The target is a putative bacterial pterin-4-alpha-carbinolamine dehydratase: MRTNDANKLLANRSCRSCVWGVKLPGEKIGEYKSQISSEWSFESDGGIEKLYRRWKFKNFNEAKAFVDKISELAEAEGHHPDITFSYDYVEIVLYTHKAGGLAEEDFILAAKIDKIL

The starting binder is an antibody Fv: VH: EVQLVESGGGLVQPGGSLRLSCAASGFTISDGEIHWVRQSPGKGLEWVARIIPSQDSPRYADSVKGRFTISADTSKNTAYLQMNSLRAEDTAIYYCSRKPLDSEVALDYWGQGTLVTVSS VL: DIQMTQSPILLSASVGDRVTITCRASQDIISNLAWYQQRTNGSPRLLIYSASKLLSGVPSRFSGSRSGTDFTLTISSLQPEDEADYYCQQDYLLPYTFGAGTKVEIK

A model of the two together, with the target as the first chain:
Amino acid sequence: MRTNDANKLLANRSCRSCVWGVKLPGEKIGEYKSQISSEWSFESDGGIEKLYRRWKFKNFNEAKAFVDKISELAEAEGHHPDITFSYDYVEIVLYTHKAGGLAEEDFILAAKIDKIL
Amino acid sequence: EVQLVESGGGLVQPGGSLRLSCAASGFTISDGEIHWVRQSPGKGLEWVARIIPSQDSPRYADSVKGRFTISADTSKNTAYLQMNSLRAEDTAIYYCSRKPLDSEVALDYWGQGTLVTVSS
Amino acid sequence: DIQMTQSPILLSASVGDRVTITCRASQDIISNLAWYQQRTNGSPRLLIYSASKLLSGVPSRFSGSRSGTDFTLTISSLQPEDEADYYCQQDYLLPYTFGAGTKVEIK
């Protein structure tokens, strides 16, 4: 990827600069899917498309540390996932309520979360 | 050679339980997803459950949620489907199949299937 | 859930014929569509993934295409061993869903 394309990468963009709450068309979802980890699962829940991913950890302290990093990122970006964690795992769900599904900010945050570990 | 071998099917009464096994060889189950898909004359092919063993991340079809539990034992390279509170409509051939992680490829290898019959 | 509508249910053709099977998704699934073959007493066998990509080892007479939410499996010259049931499947969103199938018979 050339340097001038780096500014278009999801991980380099800001959720604060999005047109927030706009459901993405399929071609954009396909484009953005290629920029996030294949470990994100695309799932329908109550007719709403969402991104799911789980990480395994050795213990609760490591799981909590990851949650803390995600929380800082979410605050900085102004977009917040559903976070579930327990002794040895963290699960993240991304979607945008206002959009009724997947919006640009969901993919931006997913791409940034991919870079934490 | 990649292989998946299902076992544990049989005849069971409504309300009963069975545990299916999916023994994998020729690949490591932690490198992908393991899916259970069932086939019946009335409903054709129906996705049932998936686990991503590296994430320990199970997912279920609504028709089985709360009754079935998918799991993986990476030390035995085997996935399991625990089926509780079985109903007549669960009667089917159950296949396990693989979906590679980090790939566009769909369910590329399937086992031979194991028959589950739920009948009074 | 995404519904996959497959047609025809039954297709009878001669060896050498060009055969087409269609599958329509109830919503946009991009190119996340797979085609499977299942011979009598056999397990499903993946033929095509990502709508148009041929799995290694599958004969080149099989091809797939997409137009919006309409997908087509084509067998360019039907062979006796192609007598089977064929299923489409979306793998865009869980729960994954399958078409009802097309039985291809040799006349």

Residues of the antibody's heavy and light chains are marked HC and LC and numbered sequentially along each chain. All structures and binding effects here are computed estimates that await confirmation by experiment.

The site spans a target helix (Gly26, Ile29, Gly30, Lys33), a loop (Ser38, Glu39) and strands bearing Ser41 to Ser44, Glu49, Arg54, Lys56 and Glu91. The heavy chain meets the loop and strands, and the light chain meets the strands and helix. Each mutant is compared with the parent sequence, meaning the best design up to that point.

LC Ile30Gln, when placed in the parent sequence, is predicted to shift binding very unfavorably. The isoleucine, in CDR-L1, rests against target Gly26, Ile29 and Gly30, whereas the mutant has no reliable docked structure. Glycines leave the helix surface exposed, and a branched hydrocarbon probably covers it better than a flexible, polar amide.

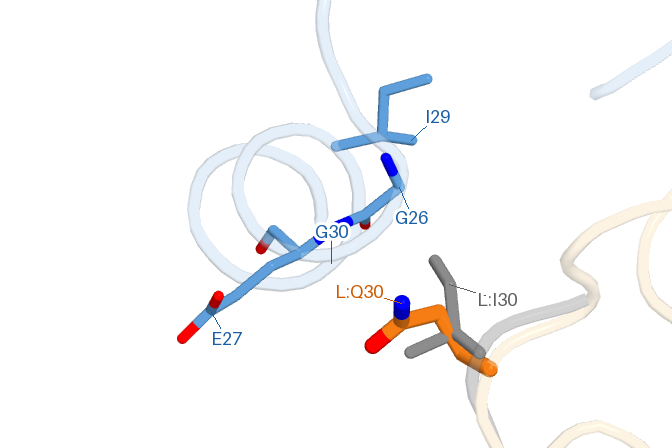
LC Ile30Gln is shown by target Gly26, Glu27, Ile29 and Gly30, with the old side chain gray, the new one orange and the target blue. Dashes in these pictures mark polar contacts in a single prediction; only those that persist from model to model count as bonds in the text.

Judged against the parent sequence, the mutant combining HC Arg59Gln with LC Ile30Val, Tyr92Asn and Leu94Phe has a far looser predicted hold. HC Arg59 normally forms salt bridges with target Glu43 and Glu91, which neutral glutamine cannot do. LC Tyr92 hydrogen-bonds to target Glu49, and LC Leu94 lies against Glu43. The mutant cannot be placed confidently, and no single substitution can be blamed.

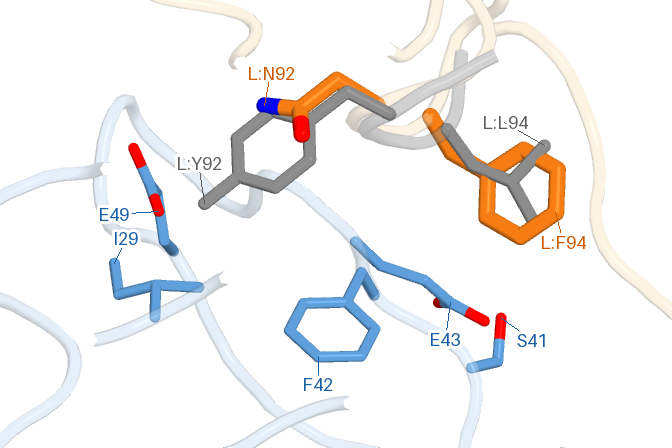
LC Tyr92Asn and Leu94Phe are overlaid on the parent's pose near target Ile29, Ser41, Phe42, Glu43 and Glu49.

Consider HC Glu33Asp and Asp102Tyr with LC Ile30Val and Leu94Pro. Together they greatly hurt predicted binding. In the parent, HC Asp102 hydrogen-bonds to target Ser38, and the LC Leu94 backbone bonds to target Phe42 and Ser44. Proline lacks the amide hydrogen for such pairing, a plausible cause, though the mutant gives no dependable structure to check.

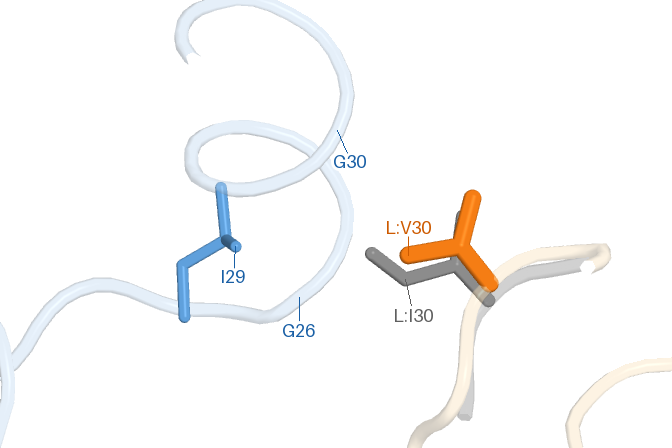
LC Ile30Val is overlaid on the parent's pose beside target Gly26, Ile29 and Gly30.

Taken on its own, HC Pro58Met appears to disfavor modelled binding strongly. This CDR-H2 proline has no lasting contact with the target, so contacts do not explain why the docking becomes uncertain. Its rigid ring may position the neighboring HC Asp56 and Arg59.

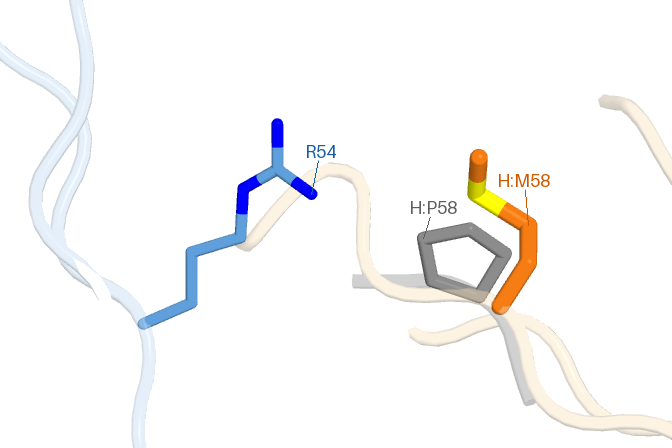
HC Pro58Met is shown with target Arg54.

With HC Glu33Ser, the antibody is predicted to bind much more tightly. Neither side chain at this CDR-H1 position touches the target consistently, so the gain has no direct explanation. Removing a negative charge from an antibody facing several glutamates may help. The substitution is carried forward.

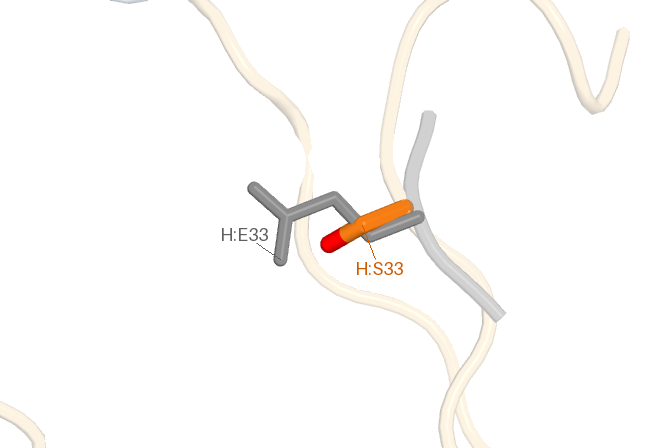
HC Glu33Ser is shown with no target residue close enough to draw.

Combining HC Arg59Lys with LC Tyr92Phe, Leu93Ile and Leu94Asp pushes predicted binding sharply downward. No convincing complex emerges. Phenylalanine lacks the hydroxyl that LC Tyr92 can offer target Glu49, and isoleucine reshapes a side chain that fits against target Phe42, Glu43 and Glu49. The new aspartate would also face the like charge of target Glu43. Any of these could contribute.

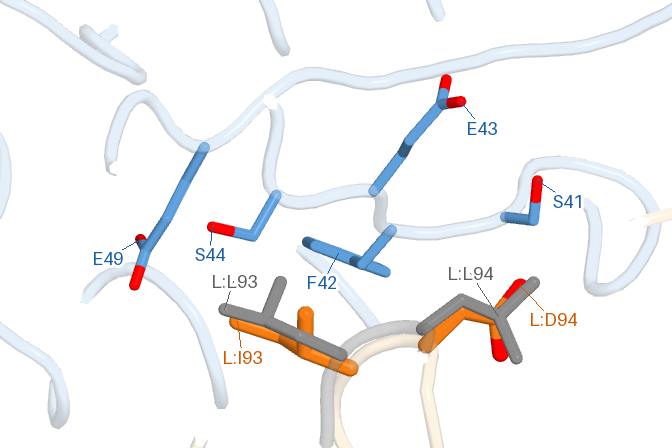
LC Leu93Ile and Leu94Asp are shown by target Ser41 to Ser44 and Glu49.

HC Leu101Phe, introduced into the parent sequence, shifts computed binding favorably. The leucine, in CDR-H3, makes only a backbone hydrogen bond to target Ser38, whereas the phenylalanine lies against both Ser38 and Glu39. HC Asp102 gains a backbone bond to Ser38, while HC Gln55 loses a bond to Glu39. Broader coverage of the loop seems to outweigh that loss, and the phenylalanine is kept.

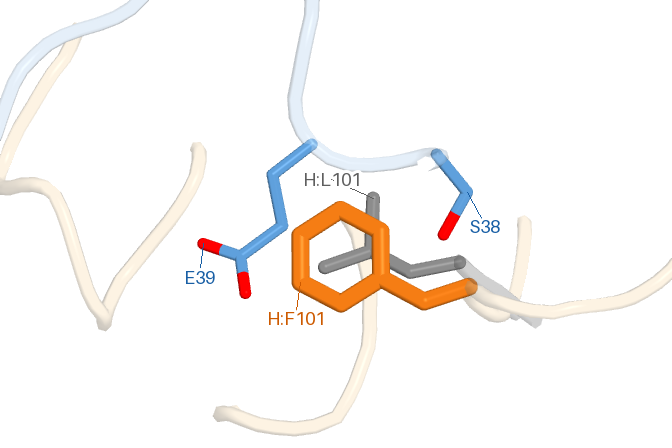
HC Leu101Phe is shown against target Ser38 and Glu39.

Relative to this parent, the mutant carrying HC Asp56Asn and LC Tyr92Pro, Leu93Phe and Leu94Pro has a much weaker predicted grip. Its placement is unresolved. Asparagine cannot keep the salt bridge from HC Asp56 to target Lys56, and two prolines could distort the stretch of CDR-L3 that follows the target strand.

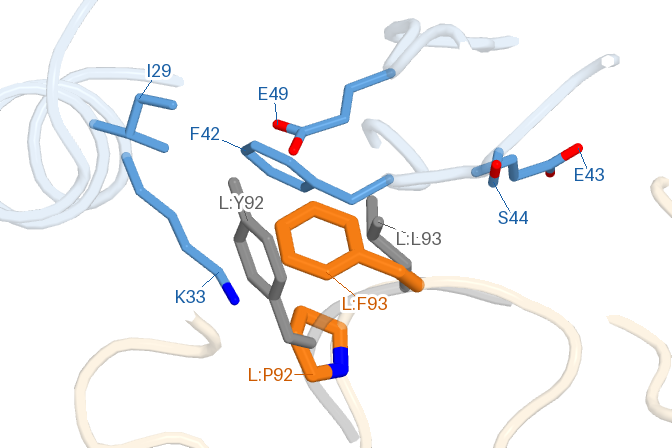
LC Leu93Phe and Tyr92Pro are overlaid on the parent's pose near target Ile29, Lys33, Phe42 to Ser44 and Glu49.

Now take HC Asp56Ser, Ser57Gly and Phe101Trp with LC Leu94Ile. The set is expected to harm binding severely. Serine gives up the charge facing target Lys56, glycine may loosen CDR-H2, and tryptophan needs more room at target Ser38 and Glu39. With four changes and no trustworthy structure, these remain conjectures.

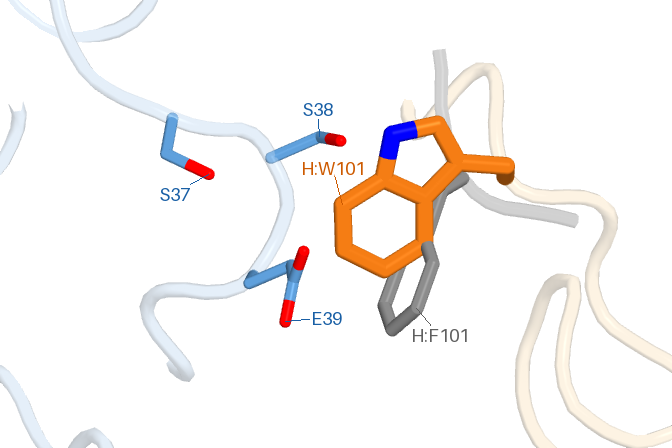
HC Phe101Trp is overlaid on the parent's pose beside target Ser37, Ser38 and Glu39.

By itself, HC Asp56Ala appears to disfavor computed binding. Alanine preserves the backbone hydrogen bond to target Arg54 but loses both the packing and the salt bridge with target Lys56. The acidic side chain thus seems to contribute beyond what the backbone supplies.

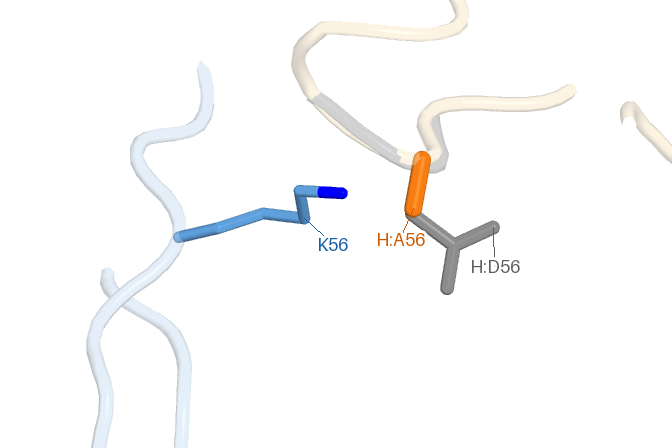
HC Asp56Ala is shown with target Lys56.

With LC Leu94Gln, the antibody is predicted to bind far more loosely. Glutamine could in principle retain the backbone bonds to target Phe42 and Ser44, yet the complex is no longer well defined. This suggests that leucine's nonpolar side chain, resting on target Glu43, helps seat the loop.

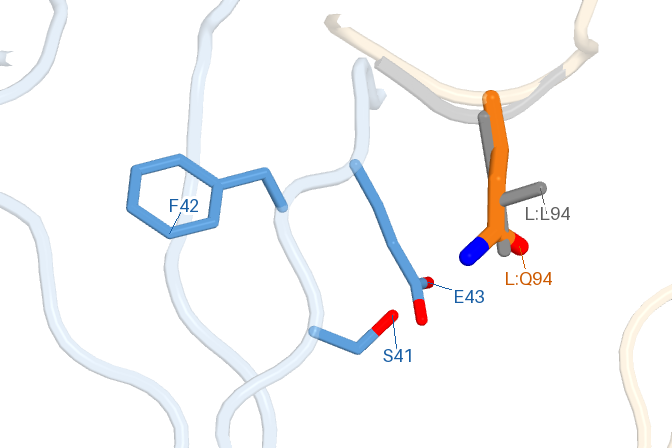
LC Leu94Gln is overlaid on the parent's pose near target Ser41, Phe42 and Glu43.

HC Asp102Asn moves predicted binding essentially nowhere. Both residues hydrogen-bond to target Ser38 through backbone and side chain. A serine hydroxyl can pair with an amide or a carboxylate, so the charge seems dispensable. The parent keeps its aspartate.

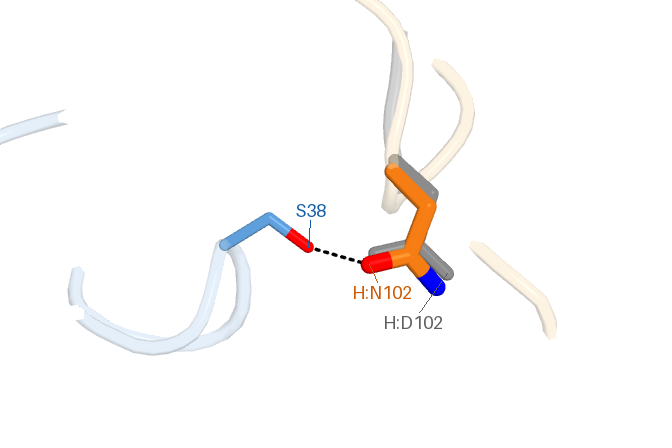
HC Asp102Asn is shown with target Ser38.

HC Phe101Asn, when placed in the parent sequence, shifts modelled binding unfavorably. Asparagine makes a hydrogen bond to target Ser38, but the ring's packing on Ser38 and Glu39 disappears, as do both bonds from HC Asp102 to Ser38. One new polar contact apparently cannot repay these losses.

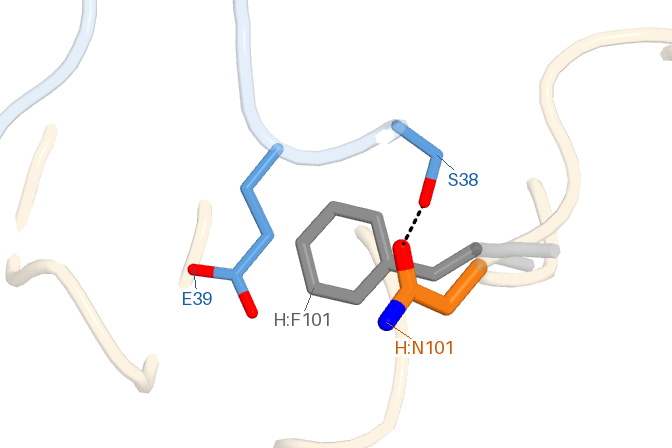
HC Phe101Asn is shown by target Ser38 and Glu39.

Judged against the parent sequence, the mutant with HC Ser54Lys and Pro100Leu plus LC Leu94Val and Tyr96Asn has a firmer predicted hold. HC Ser54 only grazes target Glu39 and Lys56, whereas the longer, positive lysine lies along Glu39 and forms a salt bridge with it. LC Val94 retains leucine's backbone bonds and its contact with target Glu43. HC 100 and LC 96 make no persistent contact before or after. The salt bridge is a likely contributor, but its effect is not isolated. All four substitutions are carried forward.

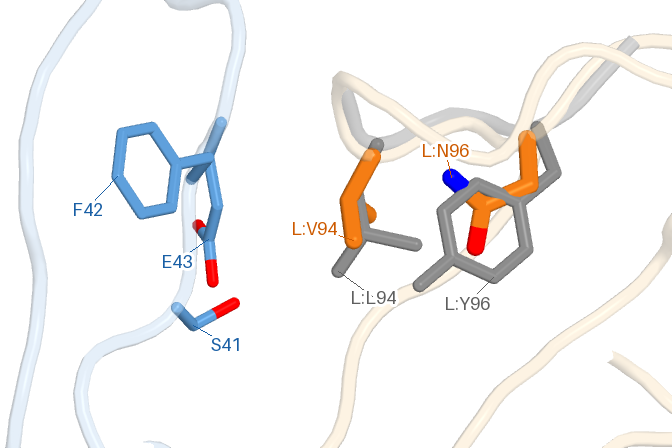
LC Leu94Val and Tyr96Asn are shown near target Ser41, Phe42 and Glu43.

Consider HC Arg50Val and Phe101Tyr with LC Tyr92Trp and Val94Pro. They are predicted to hurt binding greatly. Valine cannot reproduce the hydrogen bond from HC Arg50 to target Ser41 or its salt bridge with Glu43, and proline again threatens the backbone pairing. No reliable structure results, and the two aromatic exchanges cannot be judged separately.

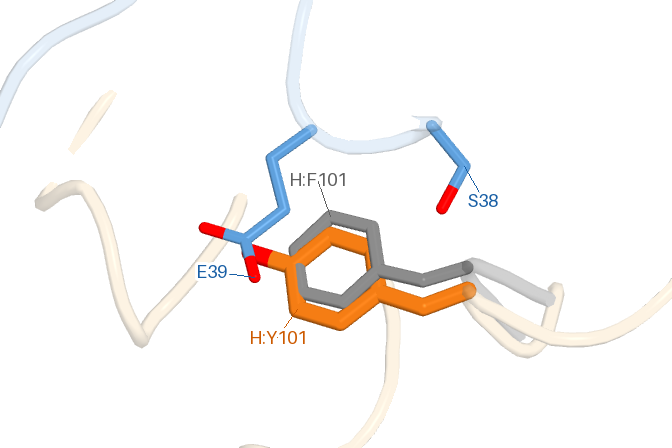
HC Phe101Tyr is overlaid on the parent's pose beside target Ser38 and Glu39.

The best design carries HC Glu33Ser, Ser54Lys, Pro100Leu and Leu101Phe with LC Leu94Val and Tyr96Asn. It has a confidently modelled interface and is predicted to bind far better than the starting antibody.

Its sequence is: VH: EVQLVESGGGLVQPGGSLRLSCAASGFTISDGSIHWVRQSPGKGLEWVARIIPKQDSPRYADSVKGRFTISADTSKNTAYLQMNSLRAEDTAIYYCSRKLFDSEVALDYWGQGTLVTVSS VL: DIQMTQSPILLSASVGDRVTITCRASQDIISNLAWYQQRTNGSPRLLIYSASKLLSGVPSRFSGSRSGTDFTLTISSLQPEDEADYYCQQDYLVPNTFGAGTKVEIK

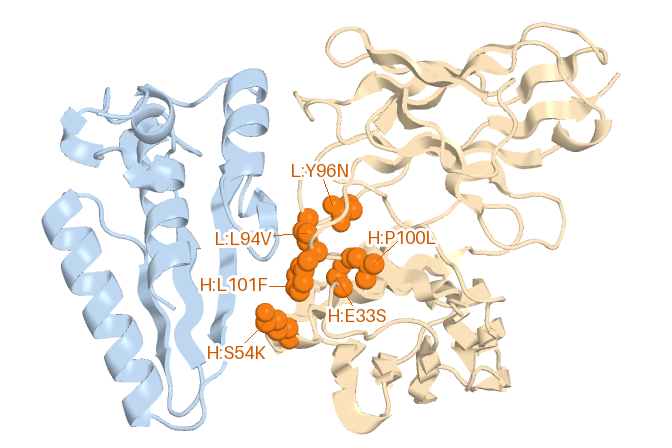
The whole complex is shown with the target pale blue, the antibody pale orange and the side chains that differ from the start as orange spheres.

Against this target, the predictions favor nonpolar packing combined with matched charges. LC 30 suits isoleucine over the glycine-rich helix patch, HC 101 suits phenylalanine over target Ser38 and Glu39, and LC 94 suits leucine or valine, with its backbone free to pair with target Phe42 and Ser44. The best design also keeps LC Tyr92 and Leu93 around target Phe42 and Glu49, and sets HC Arg50 and Arg59 against target Glu43 and HC Lys54 against Glu39, although none of these is tested alone. Aspartate is preferred to alanine at HC 56, opposite target Lys56, while HC 102 accepts aspartate or asparagine. Away from direct contact, serine is favored at HC 33 and proline at HC 58. The changes to avoid are polar amides at LC 30, LC 94 and HC 101, and probably proline at LC 94.